# Design review: a minibinder against a Bacteroidales DUF4157 protein

The target is a DUF4157 domain-containing protein from Bacteroidales, and the sequence used may cover just one domain.

Target: MRVIYSNYLPVKGFRAINFFGIIVARREQGDLEERVLRHEAIHSRQIKELWGIGFYLWYTGEWLVNWIRYKDRYLAYRQITFEREAYKYDQDEHYLEGRSRYAFLRFLRSNDT

Its site is rich in aromatic side chains. A helical face presents Tyr56, Tyr59, Trp63 and Trp67, with Arg73, Tyr74 and Tyr77 alongside, while strands and loops contribute Leu9, Val11, Phe14, Ile17, Phe19 and Phe20. The binder is a helical protein of 63 residues.

Starting binder: MSLEEMVRIFVDAEPDVQAALAVVLYLLVKTGKFSAEEVEEAFERYGSEENREFYRAIVRFLQ

Predicted complex (target, then binder):
Amino acid sequence: MRVIYSNYLPVKGFRAINFFGIIVARREQGDLEERVLRHEAIHSRQIKELWGIGFYLWYTGEWLVNWIRYKDRYLAYRQITFEREAYKYDQDEHYLEGRSRYAFLRFLRSNDT
Amino acid sequence: MSLEEMVRIFVDAEPDVQAALAVVLYLLVKTGKFSAEEVEEAFERYGSEENREFYRAIVRFLQ
């Protein structure tokens, strides 16, 4: 996983973004927390599995649908399938070792068991 | 959704949403729906002064 430090990316007040598997962190943030790095590493797997562009199209489409449904930008973000996987496991130091390919599919809807 | 709405959404969005919107903006510029100049003007109008270099980086990505 590659991390690049920038004076300008992401916007001020945020630590890092994942762009096509490359993590871009603000230089003034210093070392990123393990939780943040793991969160973005989960996204790197998702991006690879959907061949880059597919991830961003799905992400944006789902975000817009969620935003219409919930009328809350942050909730819309948190309910994205990819984010539900990442937030659930970003504090599990062993998750990526055992992650199945396409694991995000388990989060497509509330678990109907 | 208008370009104005997309940019207003972009400037207040979470970083991962901003990355996704940047890819969508790129595709819209590439297909001719908007010009990169139109996006730049919208960033100037709706973006914060604090983040001007970030918006410039996005515009360069669109071109």

Nothing here is measured in a lab: structures and outcomes alike are computed predictions. Each design is compared with the template, the best binder so far, and its changes carry forward only if it becomes the new template.

## 1. p.Glu14Gly + p.Asp16Glu

Binder Glu14, in the loop after helix 1, rests against target Tyr74 and Tyr77. Binder Asp16, in helix 2, sits near the like charges of target Glu40 and Glu83. Per the model, the pair probably impairs recognition of the target. No reliable pose emerges. Glycine may loosen the loop, while glutamate leaves the charge conflict unresolved.

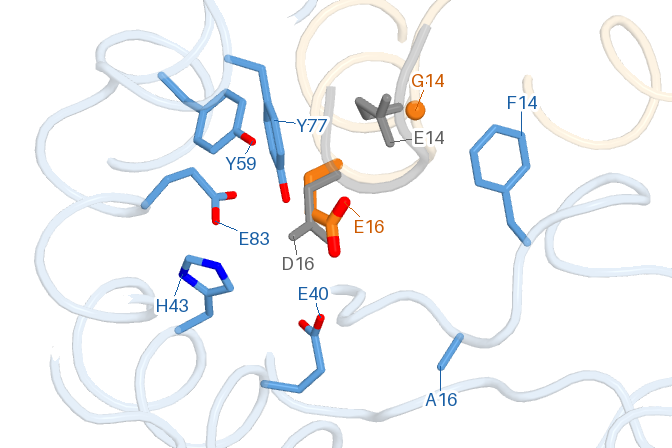
The site of p.Glu14Gly + p.Asp16Glu near target Glu40, Tyr77 and Glu83, with old side chains gray, new ones orange and target residues blue. In every panel, a dashed line is a polar contact in that particular model; some don't hold up in repeat predictions, and the text doesn't count them.

## 2. p.Val24Thr + p.Phe54Leu

Binder Val24, in helix 2, touches target Thr60, and binder Phe54, in helix 4, covers target Leu9, Pro10 and Val11. In the prediction, the pair appears inconsequential for binding. Binder Thr24 adds a hydrogen bond to target Thr60, while binder Leu54 reaches only target Val11. The gain and loss may cancel, or both may be minor.

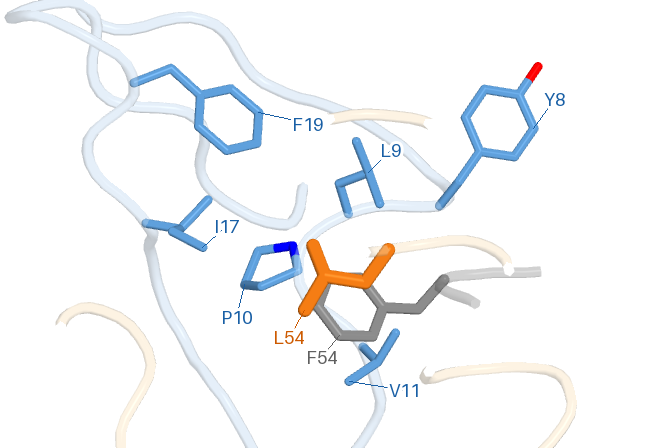
The p.Phe54Leu change beside target Leu9, Pro10 and Val11.

## 3. p.Glu14Phe + p.Phe54Ile

Binder Glu14 lies against target Tyr74 and Tyr77, and binder Phe54 against the target loop from Leu9 to Val11. These changes are predicted to weaken binding. The model cannot place the binder with confidence, so contacts offer no explanation and neither change can be singled out.

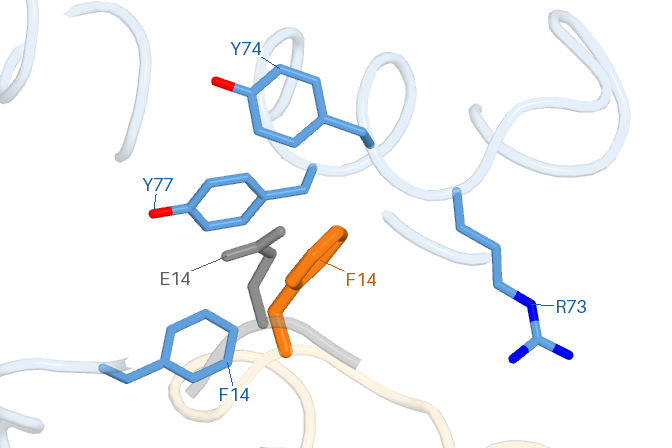
The p.Glu14Phe change near target Phe14, Arg73, Tyr74 and Tyr77.

## 4. p.Arg8Lys + p.Glu14Asp

Binder Arg8, in helix 1, only grazes target Arg73, while binder Glu14 leans on target Tyr74 and Tyr77. The model suggests that this design impairs recognition. Binder Lys8 finds no lasting partner, and binder Asp16 gains a hydrogen bond to target Tyr77. However, binder Asp14 merely brushes the tyrosines, and binder Val17 and Ala20 lose target Tyr59 and Tyr56, respectively. Aspartate may offer these rings too little nonpolar surface.

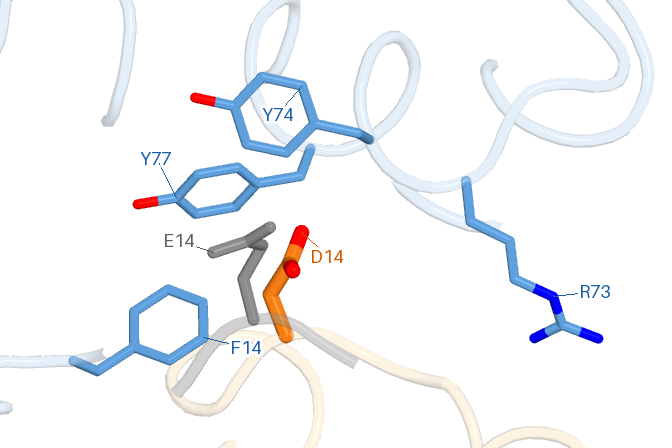
The p.Glu14Asp change with target Phe14, Arg73, Tyr74 and Tyr77.

## 5. p.Glu14Asp + p.Gln18Arg

Binder Glu14 contacts target Tyr74 and Tyr77, and binder Gln18, in helix 2, skims target Val11. As modelled, the pair appears detrimental to binding. Binder Asp14 keeps only target Tyr74, and binder Arg18 engages nothing consistently. Binder Ala20 also loses target Tyr56, and binder Phe54 loses target Leu9. The shortened side chain at position 14 is again a plausible cause.

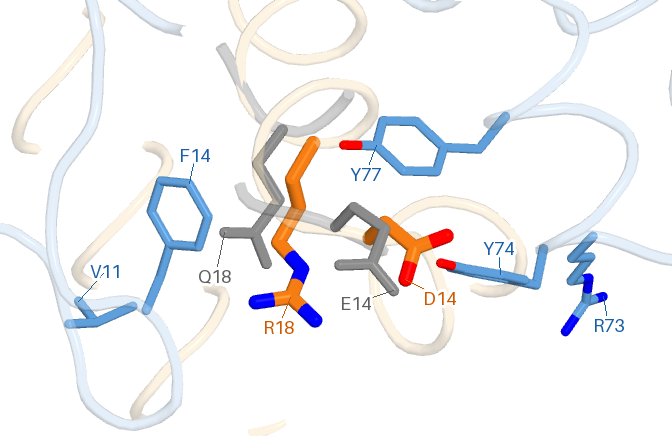
The p.Glu14Asp + p.Gln18Arg changes near target Val11, Tyr74 and Tyr77.

## 6. p.Ile9Leu + p.Ala20Ser

Binder Ile9, in helix 1, nestles against target Trp63 and Trp67. Binder Ala20, in helix 2, meets target Tyr56 and Tyr59. Predicted binding is essentially unchanged. Binder Leu9 keeps both tryptophans, and its backbone hydrogen-bonds to target Arg73. Binder Ser20 keeps target Tyr59 and hydrogen-bonds to target Thr60 and the Tyr56 backbone. Such bonds may only repay the cost of displacing water.

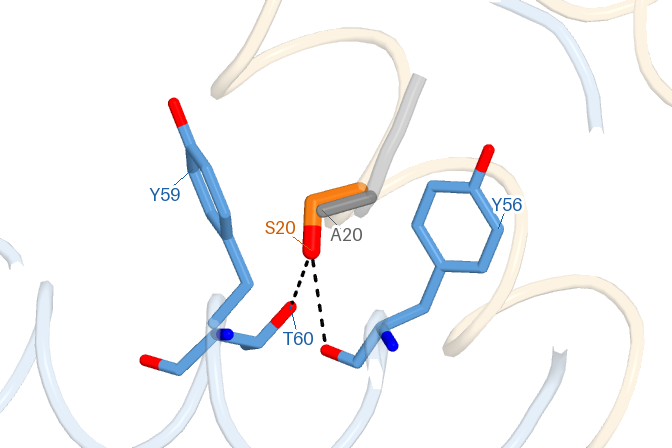
The p.Ala20Ser change among target Tyr56, Tyr59 and Thr60.

## 7. p.Glu14Ile + p.Glu53Asp

Binder Glu14 sits against target Tyr74 and Tyr77, and binder Glu53, in helix 4, against target Tyr8. Per the model, the pair probably leaves recognition intact. Binder Ile14 holds both tyrosines and adds target Phe14, and binder Asp53 stays on target Tyr8, though binder Val17 loses target Tyr59. This suggests that packing matters more than charge at position 14.

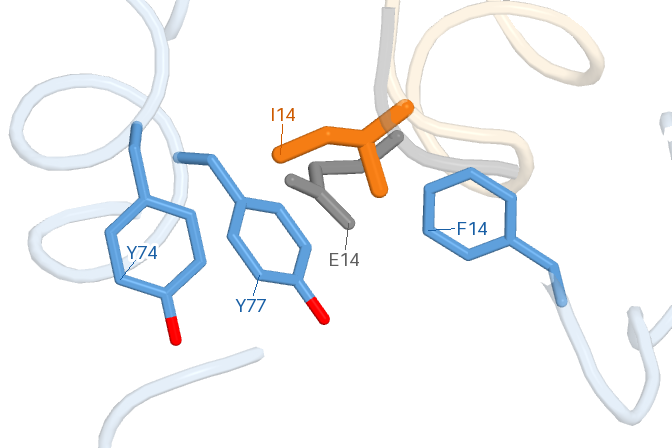
The p.Glu14Ile change beside target Phe14, Tyr74 and Tyr77.

## 8. p.Glu14Asp + p.Phe54His

Binder Glu14 adjoins target Tyr74 and Tyr77, and binder Phe54 spans target Leu9, Pro10 and Val11. This combination appears detrimental to computed binding. Binder Asp14 makes only glancing contacts, and the more polar binder His54 keeps target Leu9 and Val11 but loses Pro10. Thinner packing at either position could be responsible.

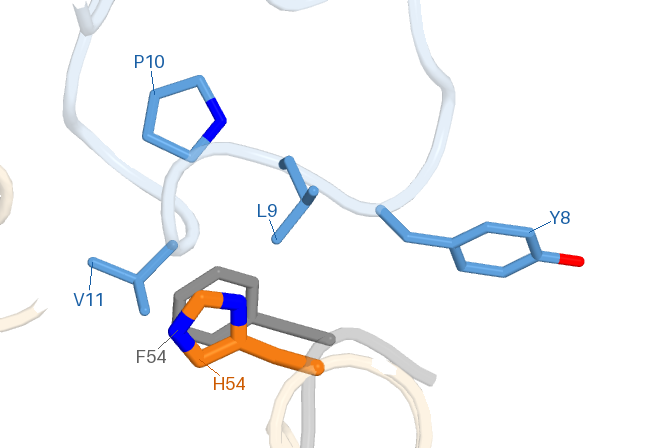
The p.Phe54His change near target Tyr8, Leu9, Pro10 and Val11.

## 9. p.Pro15Ile + p.Asp16Phe

Binder Pro15 opens helix 2 against target Phe14 and Ile17, and binder Asp16 lies near target Glu40 and Glu83. The changes are predicted to weaken binding severely. No dependable pose remains. Losing a proline that suits the start of a helix, or crowding the site with a phenyl ring, might outweigh any relief of charge repulsion.

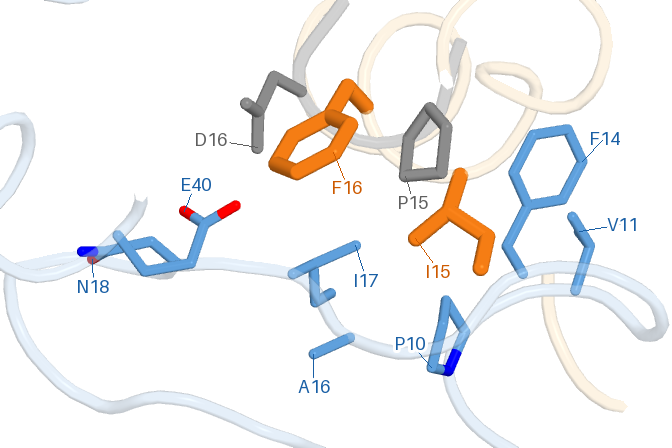
The p.Pro15Ile + p.Asp16Phe changes laid onto the template's pose, near target Phe14, Ile17 and Glu40.

## 10. p.Glu14Asp + p.Leu27Tyr

Binder Glu14 rests on target Tyr74 and Tyr77, while binder Leu27, in helix 2, has only faint contact with target Leu57. According to the model, the pair probably impairs recognition. The pose is too uncertain to interpret. Binder Asp14 has now fared poorly with several different partners, which casts suspicion on it and leaves the tyrosine's effect unknown.

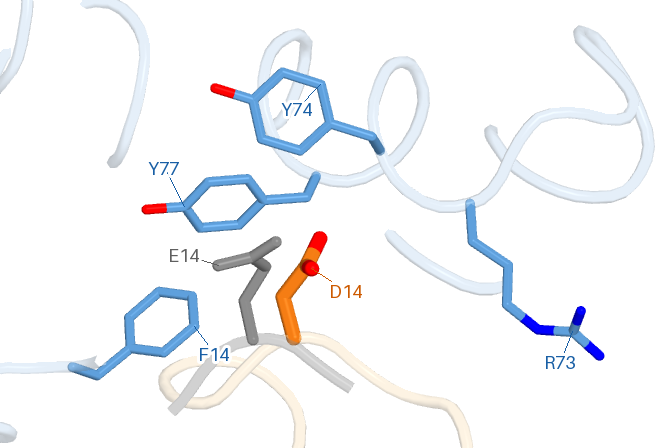
The p.Glu14Asp change near target Arg73, Tyr74 and Tyr77.

## 11. p.Glu14Gly + p.Val23Phe

Binder Glu14 touches target Tyr74 and Tyr77. Binder Val23, in helix 2, fits among target Phe19, Phe20 and Tyr56. In the prediction, this design appears highly detrimental to binding. It yields no trustworthy pose. Phenylalanine may overfill the space that valine occupies, although binder Gly14 also featured in the setback of design 1.

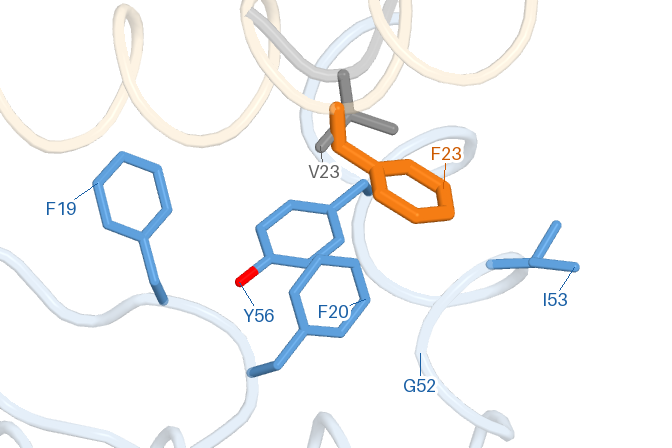
The p.Val23Phe change among target Phe19, Phe20, Ile53 and Tyr56.

## 12. p.Asp12Glu + p.Ala20Lys

Binder Asp12, in helix 1, forms a salt bridge with target Arg73, and binder Ala20 contacts target Tyr56 and Tyr59. The pair is predicted to strengthen binding greatly, and this design becomes the template.

The pose shifts. Binder Lys20 lies along target Phe55, Tyr56 and Tyr59, while binder Glu12 meets target Trp67 and hydrogen-bonds to target Arg73 through its backbone. Binder Ile9 trades target Trp67 for Leu64, and binder Ala13 gains target Trp63. Binder Asp16 moves clear of target Glu40 and Glu83 and onto target Phe14. Lysine plausibly suits this spot because its long carbon chain can cover aromatic rings while its charge complements the nearby acids, but this design does not separate the two changes.

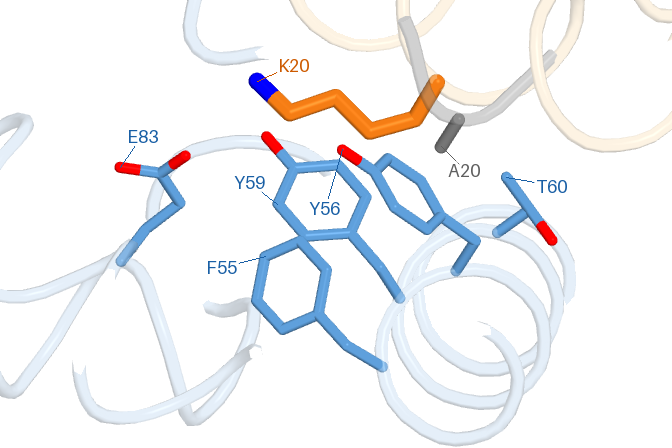
The p.Ala20Lys change with target Phe55, Tyr56, Tyr59 and Glu83.

## 13. p.Glu14Pro + p.Asp16Gln

In the new template, binder Glu14 touches target Tyr74. Binder Asp16 contacts target Phe14 and Tyr77, hydrogen-bonding to the latter. Per the model, the pair probably enhances recognition, and this design becomes the template. Binder Pro14 settles against target Trp63 and Arg73, and binder Gln16 keeps both aromatic neighbors without the hydrogen bond. Proline may stiffen the loop in a useful shape, while glutamine removes a negative charge near an acidic patch.

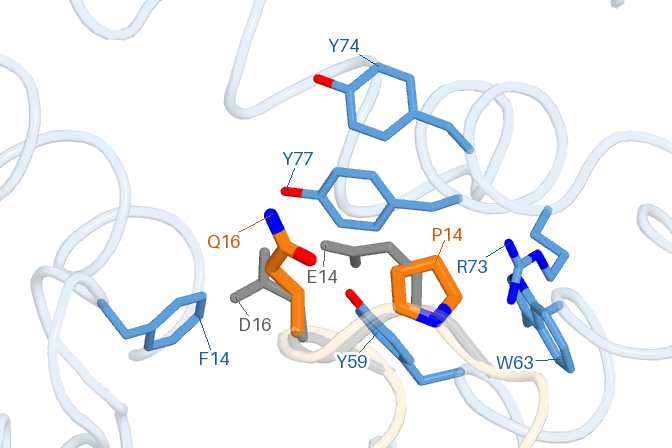
The p.Glu14Pro + p.Asp16Gln changes near target Phe14, Trp63, Arg73 and Tyr77.

## 14. p.Lys20Ala + p.Val24Ala

Binder Lys20 lines target Phe55, Tyr56 and Tyr59, and binder Val24 now meets target Tyr56 and Leu57. As modelled, the pair appears strongly detrimental to binding. Binder Ala20 just brushes target Tyr56 and Thr60, and binder Ala24 has no stable contact. The pose shifts, taking binder Ile9 off target Leu64 and breaking the backbone bond from binder Glu12 to target Arg73. Trimming both side chains probably deprives helix 2 of its hold around target Tyr56.

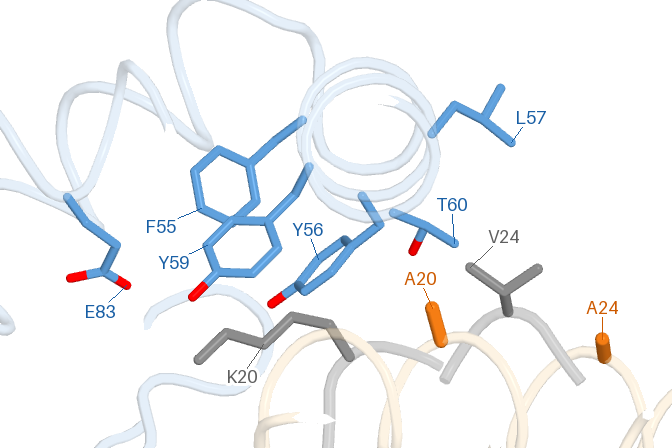
The p.Lys20Ala + p.Val24Ala changes near target Phe55, Tyr56, Leu57 and Tyr59.

## 15. p.Glu12Lys + p.Lys20Arg

Binder Glu12 rests on target Trp67 and holds target Arg73 through both a backbone hydrogen bond and a salt bridge. Binder Lys20 runs along target Phe55, Tyr56 and Tyr59. The changes leave predicted binding about where it was. Binder Lys12 loses the salt bridge but keeps the other contacts. Binder Arg20 contacts target Ile17, Tyr56 and Tyr59, hydrogen-bonds to Tyr59 and forms a salt bridge with target Glu40. The charge at position 12 seems dispensable, unless arginine is compensating.

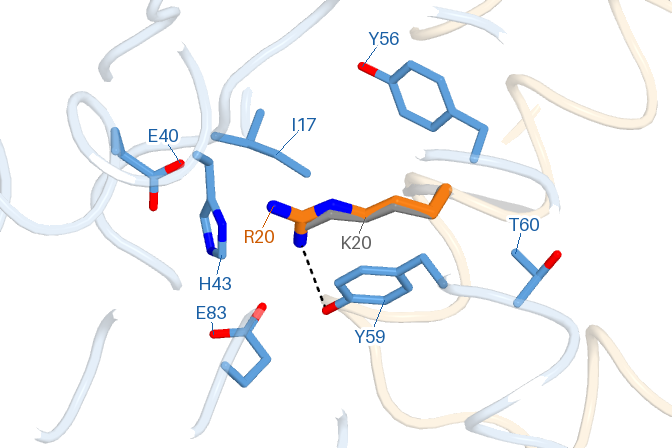
The p.Lys20Arg change with target Ile17, Glu40, Tyr56 and Tyr59.

## 16. p.Pro14Met + p.Gln16Met

Binder Pro14 abuts target Trp63 and Arg73, and binder Gln16 lies against target Phe14 and Tyr77. The model indicates that the pair probably impairs recognition severely. No convincing pose is found. Methionine lacks both proline's rigidity and glutamine's polar tip, and either loss could matter.

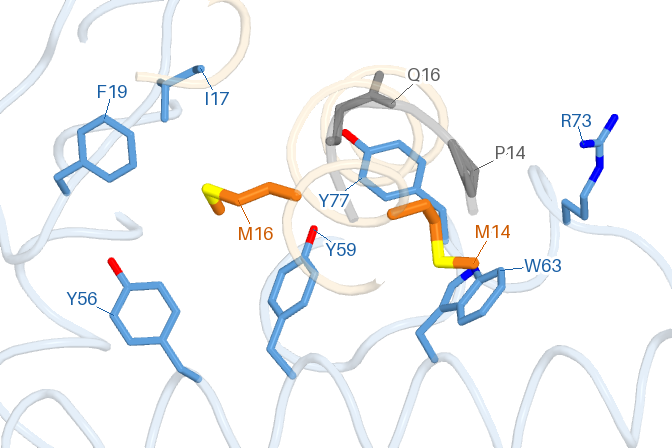
The p.Pro14Met + p.Gln16Met changes laid onto the template's pose, near target Trp63, Arg73 and Tyr77.

## 17. p.Ile9Ser + p.Glu12Asp

Binder Ile9 contacts target Trp63 and Leu64, while binder Glu12 engages target Trp67 and Arg73. This design appears detrimental to modelled binding. Binder Ser9 hardly reaches its neighbors, though binder Met1 picks up target Leu64. Binder Asp12 keeps the packing and backbone bond but loses the salt bridge. Since design 15 tolerates that loss, the missing hydrophobic bulk at position 9 is the likelier cause.

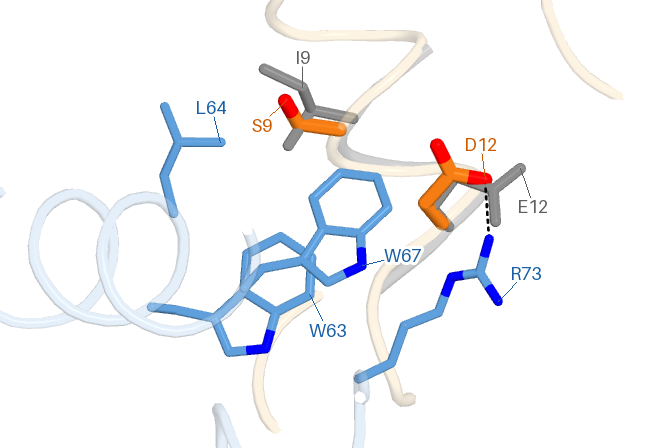
The p.Ile9Ser + p.Glu12Asp changes near target Trp63, Leu64, Trp67 and Arg73.

## 18. p.Met1Leu + p.Phe54Tyr

Binder Met1, at the chain's start, grazes target Leu64, and binder Phe54 now rests on target Val11 and Ile17. Binding is predicted to stay much the same. Binder Leu1 makes no persistent contact, binder Tyr54 covers target Leu9 and Val11, and binder Phe61 gains target Ile4. The retained ring seems to trade one hydrophobic neighbor for another at little cost.

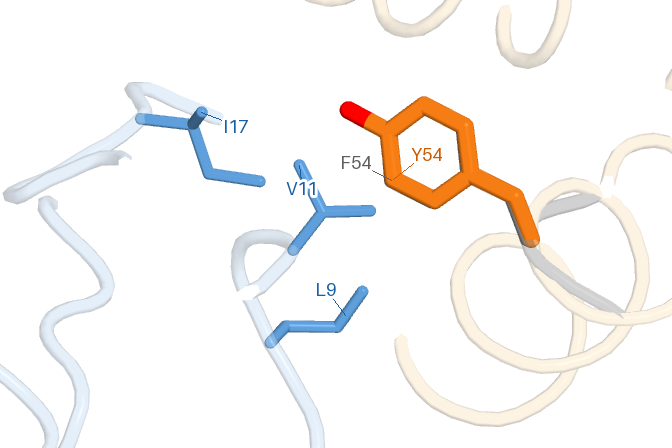
The p.Phe54Tyr change beside target Leu9, Val11 and Ile17.

## 19. p.Gln16Asp + p.Lys20Ala

Binder Gln16 touches target Phe14 and Tyr77, and binder Lys20 lies along target Phe55, Tyr56 and Tyr59. Per the model, the pair probably impairs recognition to a large degree. Binder Ala20 keeps only target Tyr59, and binder Asp16 again faces target Glu40 and Glu83. The pose shifts, and binder Glu12 loses target Trp67 and its backbone bond to target Arg73. Design 12 accommodates Asp16 when Lys20 is present, so losing the lysine is probably the larger problem.

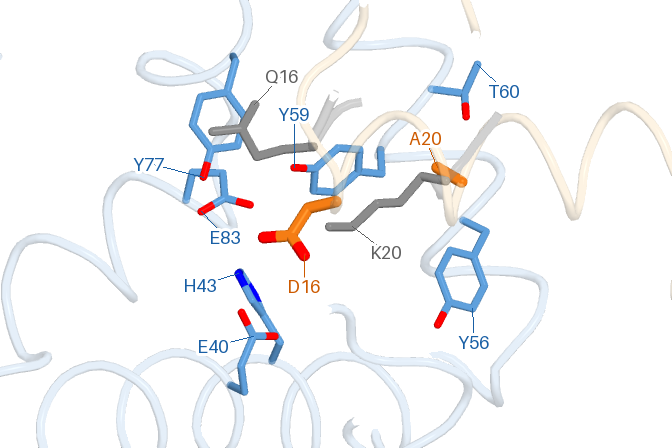
The p.Gln16Asp + p.Lys20Ala changes near target Glu40, Tyr56, Tyr59 and Glu83.

## The best design

Design 13 is the best overall, carrying p.Asp12Glu + p.Glu14Pro + p.Asp16Gln + p.Ala20Lys. It is predicted to bind far better than the starting binder, with a confidently modelled interface.

Final binder: MSLEEMVRIFVEAPPQVQAKLAVVLYLLVKTGKFSAEEVEEAFERYGSEENREFYRAIVRFLQ

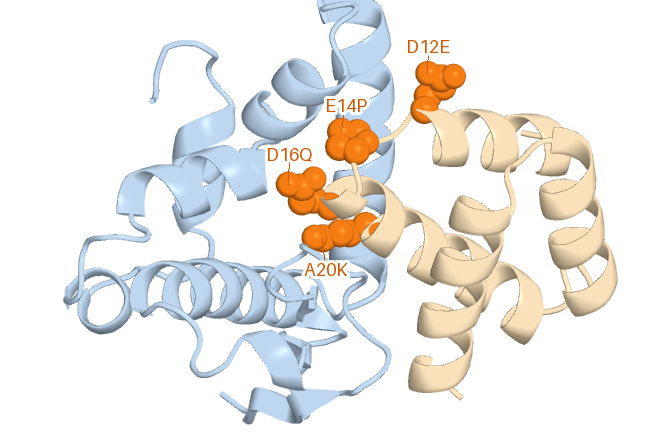
The whole final complex, with the target pale blue, the binder pale orange and side chains that differ from the start as orange spheres.

## What this target wants from a binder

The predictions favor a long, positively charged side chain, lysine or arginine, at binder position 20, against target Tyr56 and Tyr59. Both designs that return it to alanine fall sharply and shift pose, though each carries a second change. They also favor Pro14 together with a neutral Gln16, flanking the binder's original Pro15.

In helix 1, the predictions favor a sizeable aliphatic residue at binder position 9, against target Trp63. Position 12 accepts glutamate or lysine, both of which rest on target Trp67 with the backbone bonded to target Arg73.

The rest of the modelled interface is largely hydrophobic. Binder Val17 meets target Trp63 and Tyr77, and binder Val23 and Val24 gather around target Tyr56. In helix 4, binder Ile58, Phe61 and Leu62 cover target Phe19, although no design varies them. Binder position 54 tolerates phenylalanine, tyrosine or leucine against target Val11.

The predictions argue against aspartate or glycine at binder position 14, and against an acid at 16 with only alanine at 20. More tentatively, they disfavor serine at 9, bulky rings at 16 or 23, and methionines at 14 and 16 together. Added hydrogen bonds to target Thr60 bring no evident predicted gain.